Designing a nanobody against a YdhG-like domain-containing protein

The target is a YdhG-like domain-containing protein from Actinomycetota: MPRTVIDDYLDTVAPVPRATLEKLRQDLHSLLPGVEECISYGLPAFRHDGVVLAAFAAGKQFCSYYPMSGSVLSRIPEAERFEQTKGSLHFDHDRPLPKALVKKMVNERRRIELEKRAKRVKK

The starting nanobody, numbered sequentially rather than by an antibody scheme, is: QVQLQESGGGLVQAGGSLRLSCAASGSTADLEIMDWDRQAPGKQRELVATILSDGNIKYADSVKGRFTISRDNAKNTVYLQMNSLKPEDTAVYYCNAVIFDDDDDLEEYWGQGTQVTVSS

Predicted structure:
């Protein structure tokens, strides 16, 4: 497999959070066949059909998942157990997100994008 | 709409210090990311430092230990304290802000840039 910008990022991350983010990376590829790895707003990110759907980072105290929309986390009851801001969901360095939660976040992000695109076309 | 106002650039001797400021005004309630990029003549723009709303900070290796990014949330202003400046730091420095708009989409805004020149 060719090396990507996300490989470069993960090489800078300590082993425990690196493994946790590798799991998230694998889940995103499973949920989004053909997803592209990129840098978006300075973050390792995942683009599908021209839309950035997810990003992540390892911080000093926790890992973060960025749903790339301010409307995603409030629509997902399962996310309430995690510390969060409007645009980020926080998880421990050694506790990967459940794939089911990642799926819900990605699907809600896609639904929001599709709804907004439909509104622009209709005007 | 968001406007970014940069200040603090100028000419300084090697070993000196400068403090850059970037004030965000307008619809700034949901400011998520602020960063500083720079572009030297003939080179690609590069990320210098970033600060996210969740507290994550990142520096380019070339400035780590010499530059400090900080944010005053009350003023929606980000700062770049640049110490131990080298001629290699000569560039146009750009402020960038990423904000959730009224539809909760991420929207990116750039300043016009401020010149930093470090003489030997």
């Amino acid at each position: 497999m060719p090396r990507t910008v996300i490989d470069d990022y993960l090489d800078t991350v300590a082993p425990v959070p690196r493994a946790t983010l590798e799991k998230l990376r694998q889940d995103l590829h499973s949920l989004l066949p053909g997803v592209e790895e990129c840098i978006s707003y300075g973050l390792p990110a995942f683009r599908h059909d021209g839309v950035v759907l997810a990003a992540f980072a390892a911080g000093k105290q926790f890992c973060s998942y960025y749903p790339m929309s301010g409307s995603v986390l409030s629509r997902i009851p399962e996310a309430e157990r995690f510390e969060q801001t409007k645009g980020s969901l926080h998880f421990d360095h050694d506790r990967p997100l459940p794939k089911a939660l990642v799926k819900k976040m990605v699907n809600e992000r896609r639904r929001i994008e599709l709804e907004k695109r439909a509104k622009r076309v209709k005007k | 709409q968001v406007q970014l106002q940069e200040s603090g650039g100028g000419l300084v001797q090697a070993g000196g210090s400068l403090r850059l400021s970037c004030a965000a005004s307008g619809s700034t309630a949901d400011l998520e990311i602020m960063d500083w990029d720079r572009q030297a003549p003939g080179k690609q723009r590069e990320l210098v430092a970033t600060i996210l709303s969740d507290g994550n900070i990142k520096y380019a290796d070339s400035v780590k230990g010499r530059f400090t990014i900080s944010r005053d949330n009350a003023k929606n202003t980000v700062y770049l304290q640049m110490n131990s400046l080298k001629p290699e730091d000569t560039a146009v420095y750009y402020c960038n802000a990423v904000i959730f708009d009224d539809d909760d989409d991420l929207e990116e805004y750039w300043g016009q840039g401020t010149q930093v020149t470090v003489s030997s």

Every structure and every verdict on binding here comes from computation, and none from experiment.

1. The binder's Leu106, in CDR3, rests against the target's loop residues Tyr41 and Met68. Would the nanobody be expected to bind better or worse after Leu106Met? Prediction: Much worse. The design has no reliable modelled position on the target, so the starting sequence remains the current lead. Methionine is also hydrophobic, which suggests that leucine's branched, less flexible shape matters here.

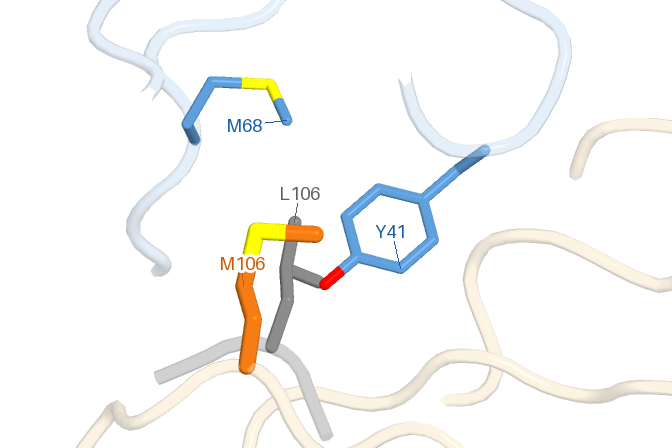
Leu106Met beside target Tyr41 and Met68, with the old side chain gray, the new one orange and the target's residues blue, as in all close-ups. In every panel, a dashed line is a polar contact in that particular model; a bond that most other predictions lack is treated as absent in the text.

2. Next to Leu106, the binder's Asp105 forms a salt bridge with Lys116 on a target helix. Say whether Asp105Gln with Leu106Tyr raises predicted binding. Prediction: It doesn't; it lowers it. Gln105 still touches Lys116 and hydrogen-bonds to target Ser69, while Tyr106 keeps leucine's partners, target Tyr41 and Met68. The lost charge pair is a plausible cause, though the bulkier ring may contribute.

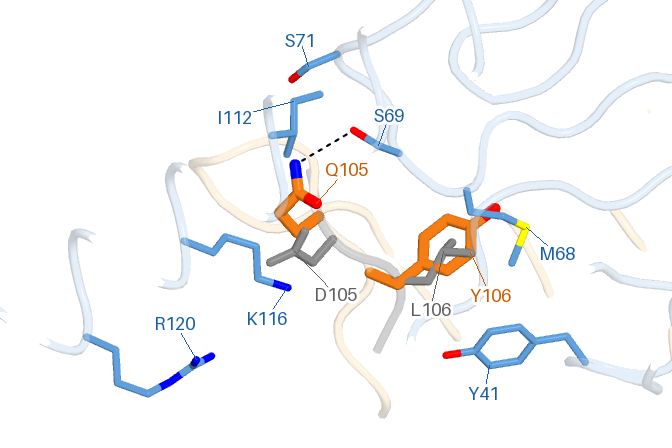
Asp105Gln and Leu106Tyr, with target residues including Tyr41, Met68, Ser69 and Lys116.

3. In CDR2, the binder's Leu52 lies against target Leu43 and Tyr66, and its Lys58 only grazes target Tyr9. How does a design with Leu52Met and Lys58Phe fare against the current lead? Prediction: It fares better, and both mutations carry forward. Met52 keeps the same partners, while Phe58 and the binder's Leu47 reach target Gly42. Binder Asp54 gains contact with target His90, although binder Asp30 packs less against target Lys86. Added nonpolar contact may explain the gain, but neither mutation is tested alone.

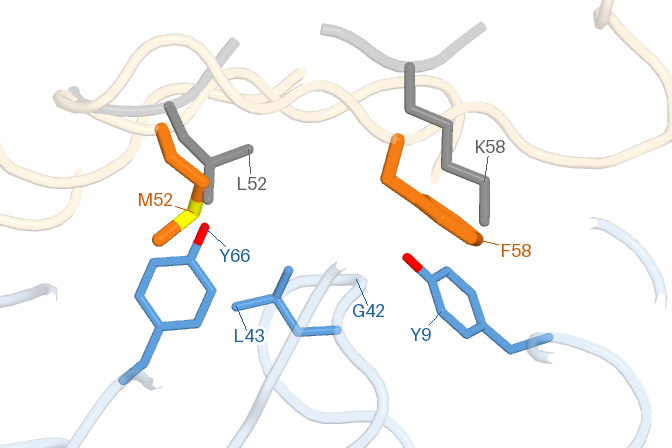
Lys58Phe and Leu52Met, with target Tyr9, Gly42, Leu43 and Tyr66.

4. The binder's Phe100, in CDR3, sits against two target loops, at Ser69 and Gly70 and at Lys86 and Gly87. Does Phe100Tyr affect modelled binding? Prediction: It seems to; binding weakens. Tyr100 keeps the other contacts but loses Lys86. The added hydroxyl may shift the ring from its best position.

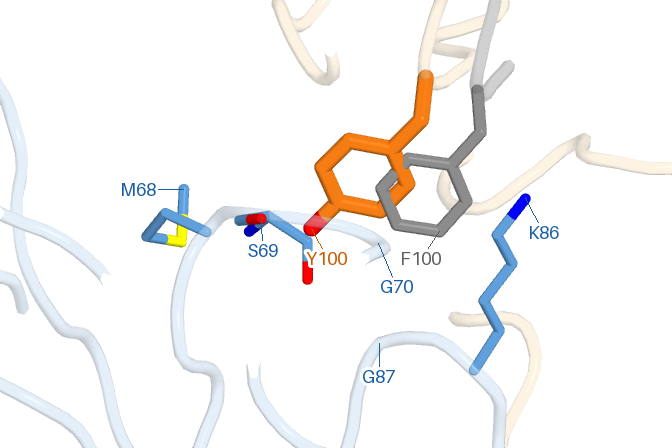
Phe100Tyr among target Met68, Ser69, Gly70, Lys86 and Gly87.

5. Also in CDR3, the binder's Val98 touches target Tyr41. Its Asp104 bonds backbone to backbone with target Gly70, hydrogen-bonds to Ser71 and forms a salt bridge with Lys86. Would predicted binding be better or worse after Val98Ile and Asp104His? Prediction: Worse, apparently. Ile98 still meets Tyr41, but His104 merely leans on target Ser71 and Ile112. Binder Leu47 and Leu106 also lose target Gly42 and Met68, respectively. Losing aspartate's polar bonds probably hurts, though isoleucine may share the blame.

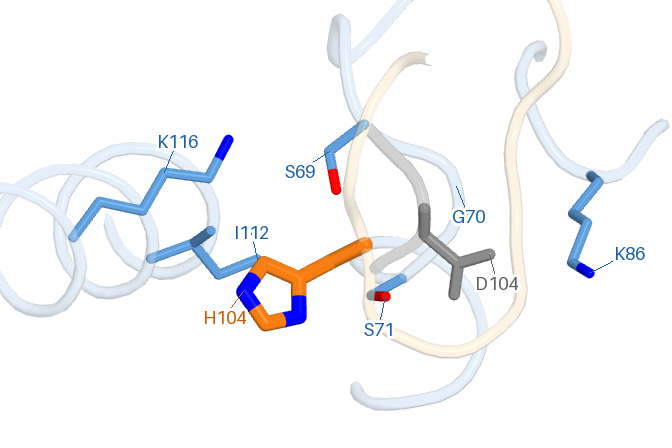
Asp104His, with target Ser69, Gly70, Ser71, Lys86, Ile112 and Lys116.

6. The binder's Asn56, in CDR2, hydrogen-bonds to Ser64 and Tyr66 on a target strand. Say whether Asn56Met raises computed binding. Prediction: It doesn't; binding is flat, and the current lead stays. Met56 gives up those bonds and lies along target Ala57, Ala58, Gly59, Phe62, Cys63 and Ser64. Broader packing seems to roughly repay the lost hydrogen bonds.

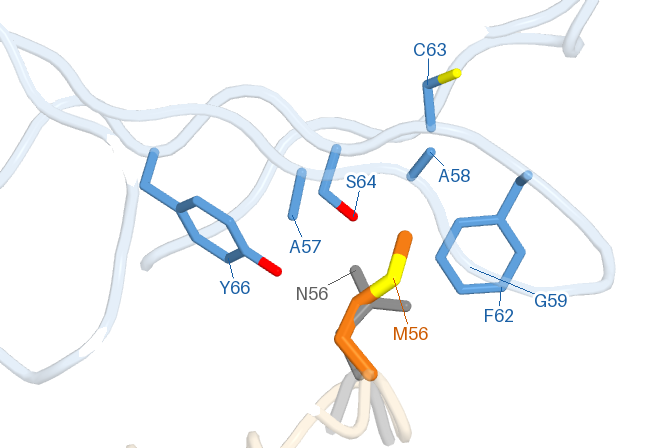
Asn56Met beside target Ala57 to Gly59, Phe62 to Ser64, and Tyr66.

7. The binder's Phe58 touches target Gly42, its Val98 touches target Tyr41, and its Asp104 holds target Gly70, Ser71 and Lys86. How does a design with Phe58Pro, Val98Arg and Asp104Ala compare with the current lead? Prediction: It fares far worse. No dependable complex emerges, so there are no new contacts to read. Proline could distort the backbone, arginine could crowd Tyr41, and alanine cannot form a salt bridge, but these effects cannot be separated.

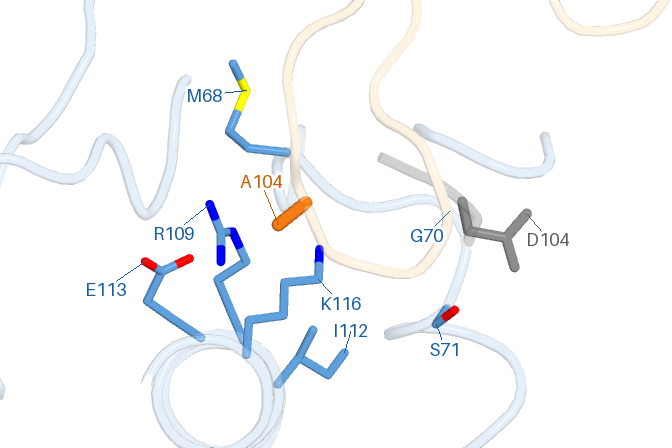
Asp104Ala, with the variant laid onto the earlier design's pose, near target residues including Gly70, Ser71 and Lys116.

8. The binder's Asn56 bonds to target Ser64 and Tyr66, and its Asp104 to target Gly70, Ser71 and Lys86. Tell me whether Asn56Leu with Asp104Gly affects predicted binding. Prediction: It seems to; binding weakens sharply. The nanobody cannot be placed with any certainty. Removing polar side chains from CDR2 and CDR3 together may loosen two anchors at once, and glycine may also make CDR3 floppier.

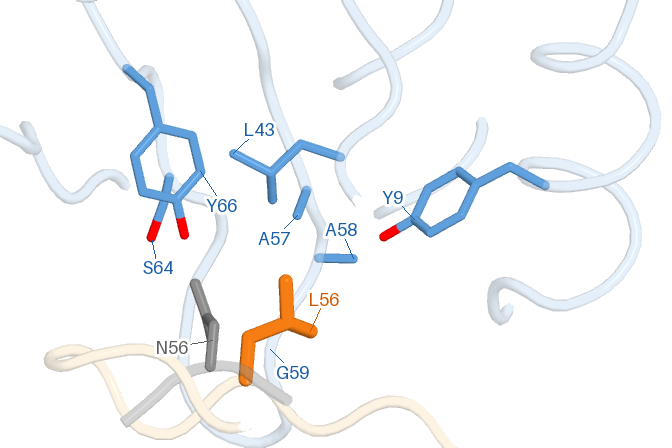
Asn56Leu, with target residues including Ala57, Gly59, Ser64 and Tyr66.

9. Take the binder's Asn56 again, on target Ser64 and Tyr66, along with its Phe100, on the target loops bearing Gly70 and Gly87. Should we expect better or worse binding after Asn56Lys and Phe100Glu? Prediction: Far worse. No convincing bound arrangement is found. Both mutations put a charge where a neutral side chain meets the target, and stripping water from those charges may be too costly.

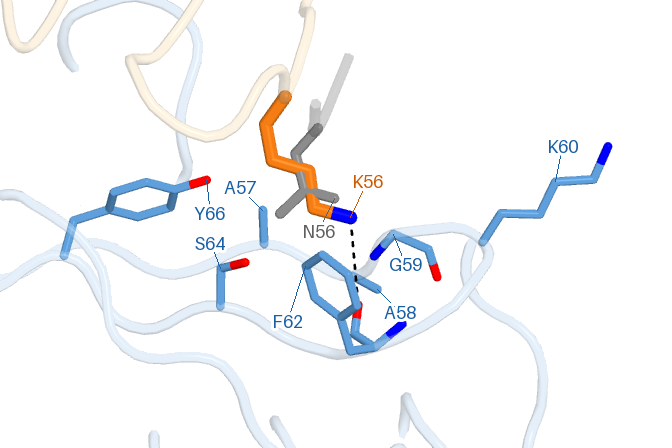
Asn56Lys, with target Ala57 to Lys60, Phe62, Ser64 and Tyr66.

10. In the binder's acidic CDR3 stretch, Asp103 brushes target Ser71, Asp104 bonds to target Gly70, Ser71 and Lys86, and Asp105 pairs with target Lys116. Say whether Asp103Ser, Asp104Thr and Asp105Tyr together raise modelled binding. Prediction: They don't; they lower it. Ser103 stays marginal, Thr104 moves to target Ile112 and Lys116, and Tyr105 rests on Lys116. Binder Phe100 loses target Gly70 and Lys86. New hydrogen bonds from binder Glu32 and Thr50, to target Thr85 and the Tyr41 backbone, apparently cannot make up for the missing salt bridges.

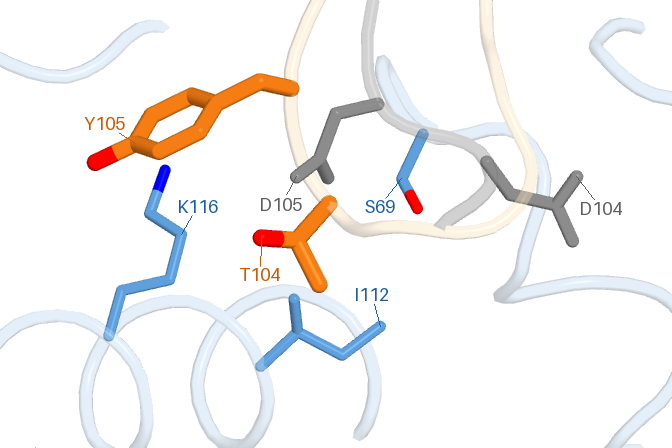
Asp104Thr and Asp105Tyr, with the old binder laid onto the new pose, beside target Ser69, Ile112 and Lys116.

11. The binder's Asp105 is salt-bridged to target Lys116. How does Asp105Glu, with the same charge on a longer side chain, fare against the current lead? Prediction: It fares worse. Glu105 only skims target Ser69, Ile112 and Lys116, and binder Leu47 loses target Gly42. The salt bridge seems to depend on aspartate's length as well as its charge.

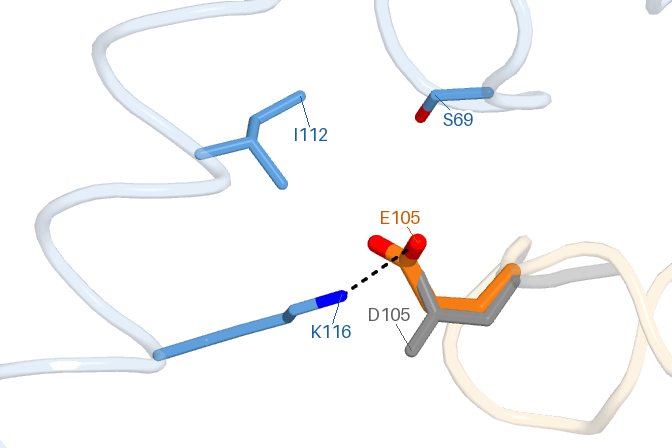
Asp105Glu near target Ser69, Ile112 and Lys116.

12. The binder's Asp35, in CDR1, has no lasting contact with the target. Does Asp35Trp affect computed binding? Prediction: It seems to; binding improves, and this design becomes the current lead. Trp35 presses against target Tyr41 and Gly42. Binder Leu47 reaches target Ile39, and binder Thr50 hydrogen-bonds to the Gly42 backbone, although binder Ile33 and Asp54 lose their packing with target Tyr41 and His90. The large indole probably fills space beside this target loop that aspartate leaves empty.

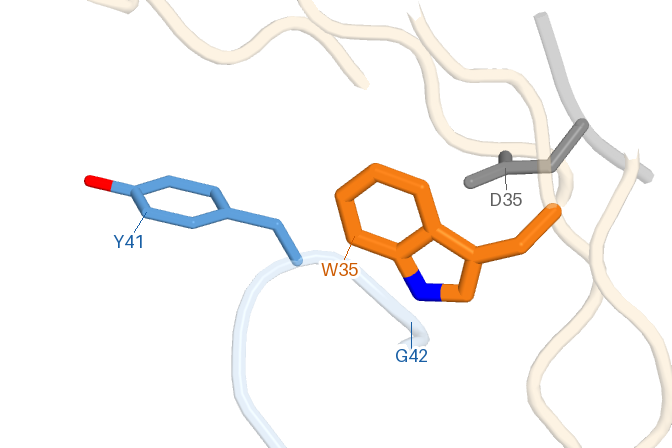
Asp35Trp beside target Tyr41 and Gly42.

13. The binder's Asn56 now touches target Ala57 and hydrogen-bonds to Ser64, Tyr66 and the backbone of Gly59. Would predicted binding be better or worse after Asn56Gln? Prediction: Much better, and the mutation is kept. Gln56 lets go of Tyr66, retains the rest, and adds contact with target Ala58 and a bond to the target's Phe62 backbone. Binder Asp54 also gains a hydrogen bond to target His90. Glutamine seems to combine a reach like methionine's with asparagine's hydrogen-bonding amide.

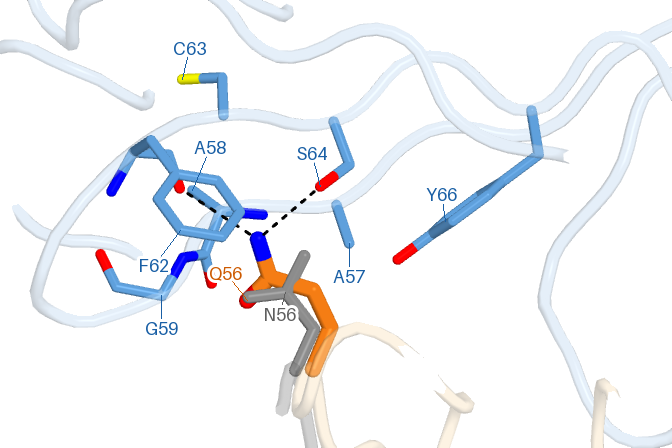
Asn56Gln beside target Ala57 to Gly59, Phe62 to Ser64, and Tyr66.

14. In CDR3, the binder's Val98 and Glu108 both touch target Tyr41, while its Ile99 makes no consistent contact. Say whether Val98Ala, Ile99Val and Glu108Gln together raise predicted binding. Prediction: They do, and all three join the current lead. Ala98 still meets Tyr41, Gln108 hardly does, and Val99 stays off the target. Binder Asp30 gains a salt bridge with target Lys86. Alanine may leave Tyr41 more room beside binder Trp35, but the contacts do not show which mutation helps.

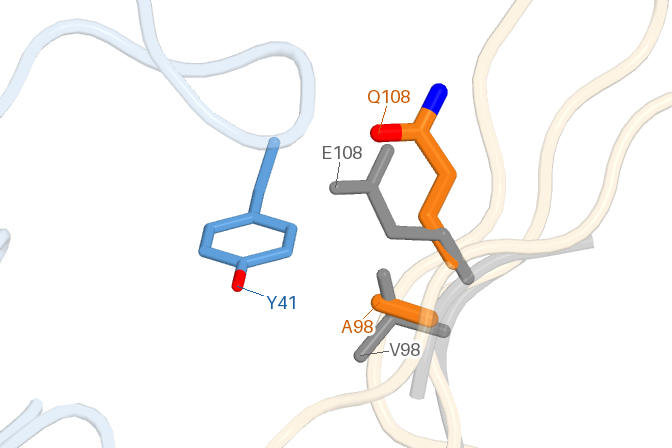
Val98Ala and Glu108Gln around target Tyr41.

15. The binder's Glu32, in CDR1, makes only glancing contact with target Tyr66 and Gly87. How does Glu32Leu fare beside the current lead? Prediction: It fares about equally, and is not kept. Leu32 is just as peripheral, near target Lys86 and Gly87, and binder Asp104 loses some packing with Lys86. Neither side chain seems to contribute much at position 32.

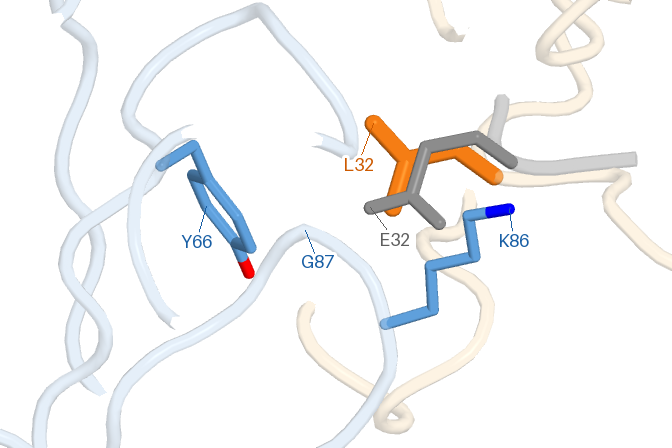
Glu32Leu near target Tyr66, Lys86 and Gly87.

16. The binder's Trp35 lies against target Tyr41 and Gly42. Tell me whether Trp35Asp, which restores the starting residue, affects modelled binding. Prediction: It seems to; binding weakens greatly, so tryptophan stays. Asp35 scarcely reaches either residue, and binder Leu47 loses target Ile39, though binder Gln108 settles against Tyr41. This single reversal supports the idea that the target loop needs a large nonpolar partner.

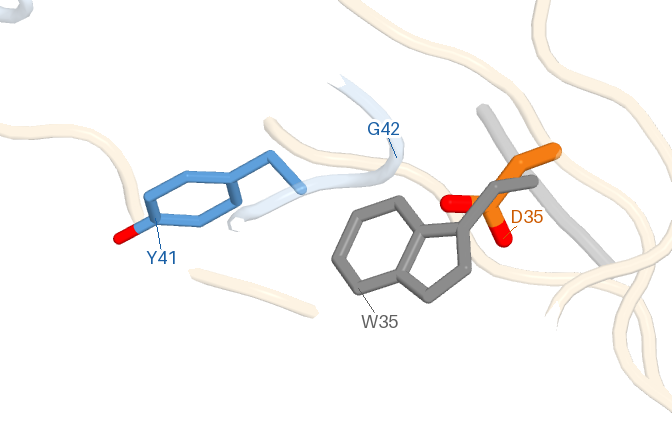
Trp35Asp beside target Tyr41 and Gly42.

17. The binder's Leu106 rests on target Tyr41 and Met68, and its backbone now hydrogen-bonds to Tyr41. Should we expect better or worse binding after Leu106His? Prediction: Far worse. His106 has no stable hold on the target. Binder Trp35 and Leu47 lose target Gly42, and Leu47 also loses Ile39, while binder Thr50 and Phe58 pick up contacts on the Tyr41 loop. A polar ring probably suits this hydrophobic spot poorly, and the neighboring contacts shift.

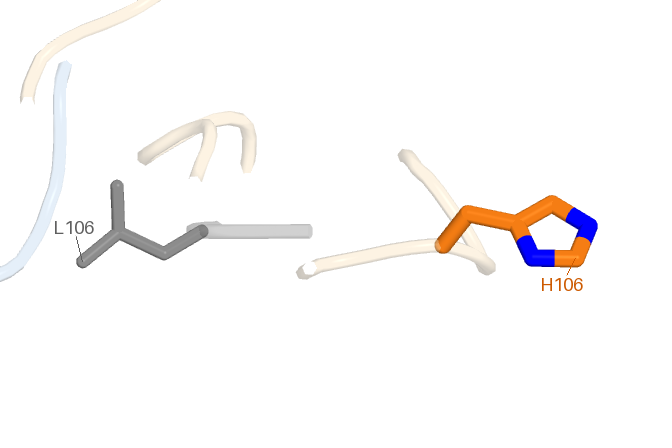
Leu106His, with the old binder laid onto the new pose and no target residue close enough to be drawn.

The best design overall is design 14, which is predicted to bind far better than the start, with a confidently modelled interface. It carries Asp35Trp, Leu52Met, Asn56Gln, Lys58Phe, Val98Ala, Ile99Val and Glu108Gln.

Its sequence is: QVQLQESGGGLVQAGGSLRLSCAASGSTADLEIMWWDRQAPGKQRELVATIMSDGQIFYADSVKGRFTISRDNAKNTVYLQMNSLKPEDTAVYYCNAAVFDDDDDLEQYWGQGTQVTVSS

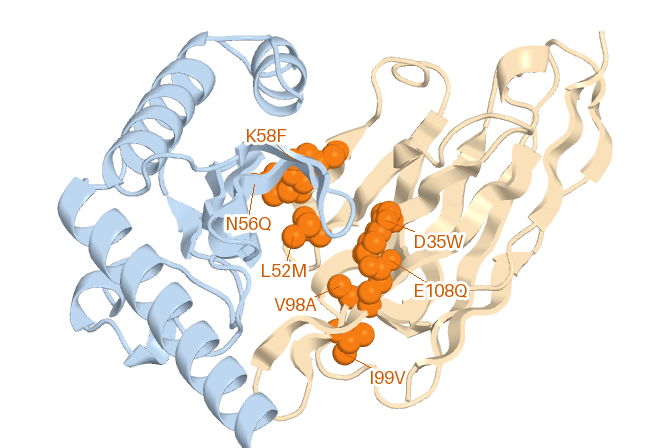
The whole final complex, with the target pale blue, the binder pale orange and the side chains that differ from the start as orange spheres.

What does this target want from a binder? Around its Tyr41 and Gly42, the predictions favor a well-fitted hydrophobic surface, with tryptophan at binder position 35 and leucine at 106. Along its strands, they favor hydrogen bonds: binder Gln56 reaches target Ser64 and the nearby loop backbone, and binder Asp54 engages target Ser64, Tyr66 and His90. The binder's Met52, Phe58 and Ala98 add nonpolar contact, with Phe58 finally lying on target Tyr9, Leu43, Pro44 and Ala57, although each is favored only as part of a group of mutations.

The predictions also favor phenylalanine at binder position 100, between the target's Gly70 and Gly87 loops, and aspartates facing the target's lysines, with binder Asp30 and Asp104 on Lys86 and binder Asp105 on Lys116. They argue against methionine or histidine at binder position 106, aspartate at 35, and combinations that remove Asp104. Even tyrosine at 100 or glutamate at 105 lowers predicted binding, so shape and length appear to matter as well as chemical class.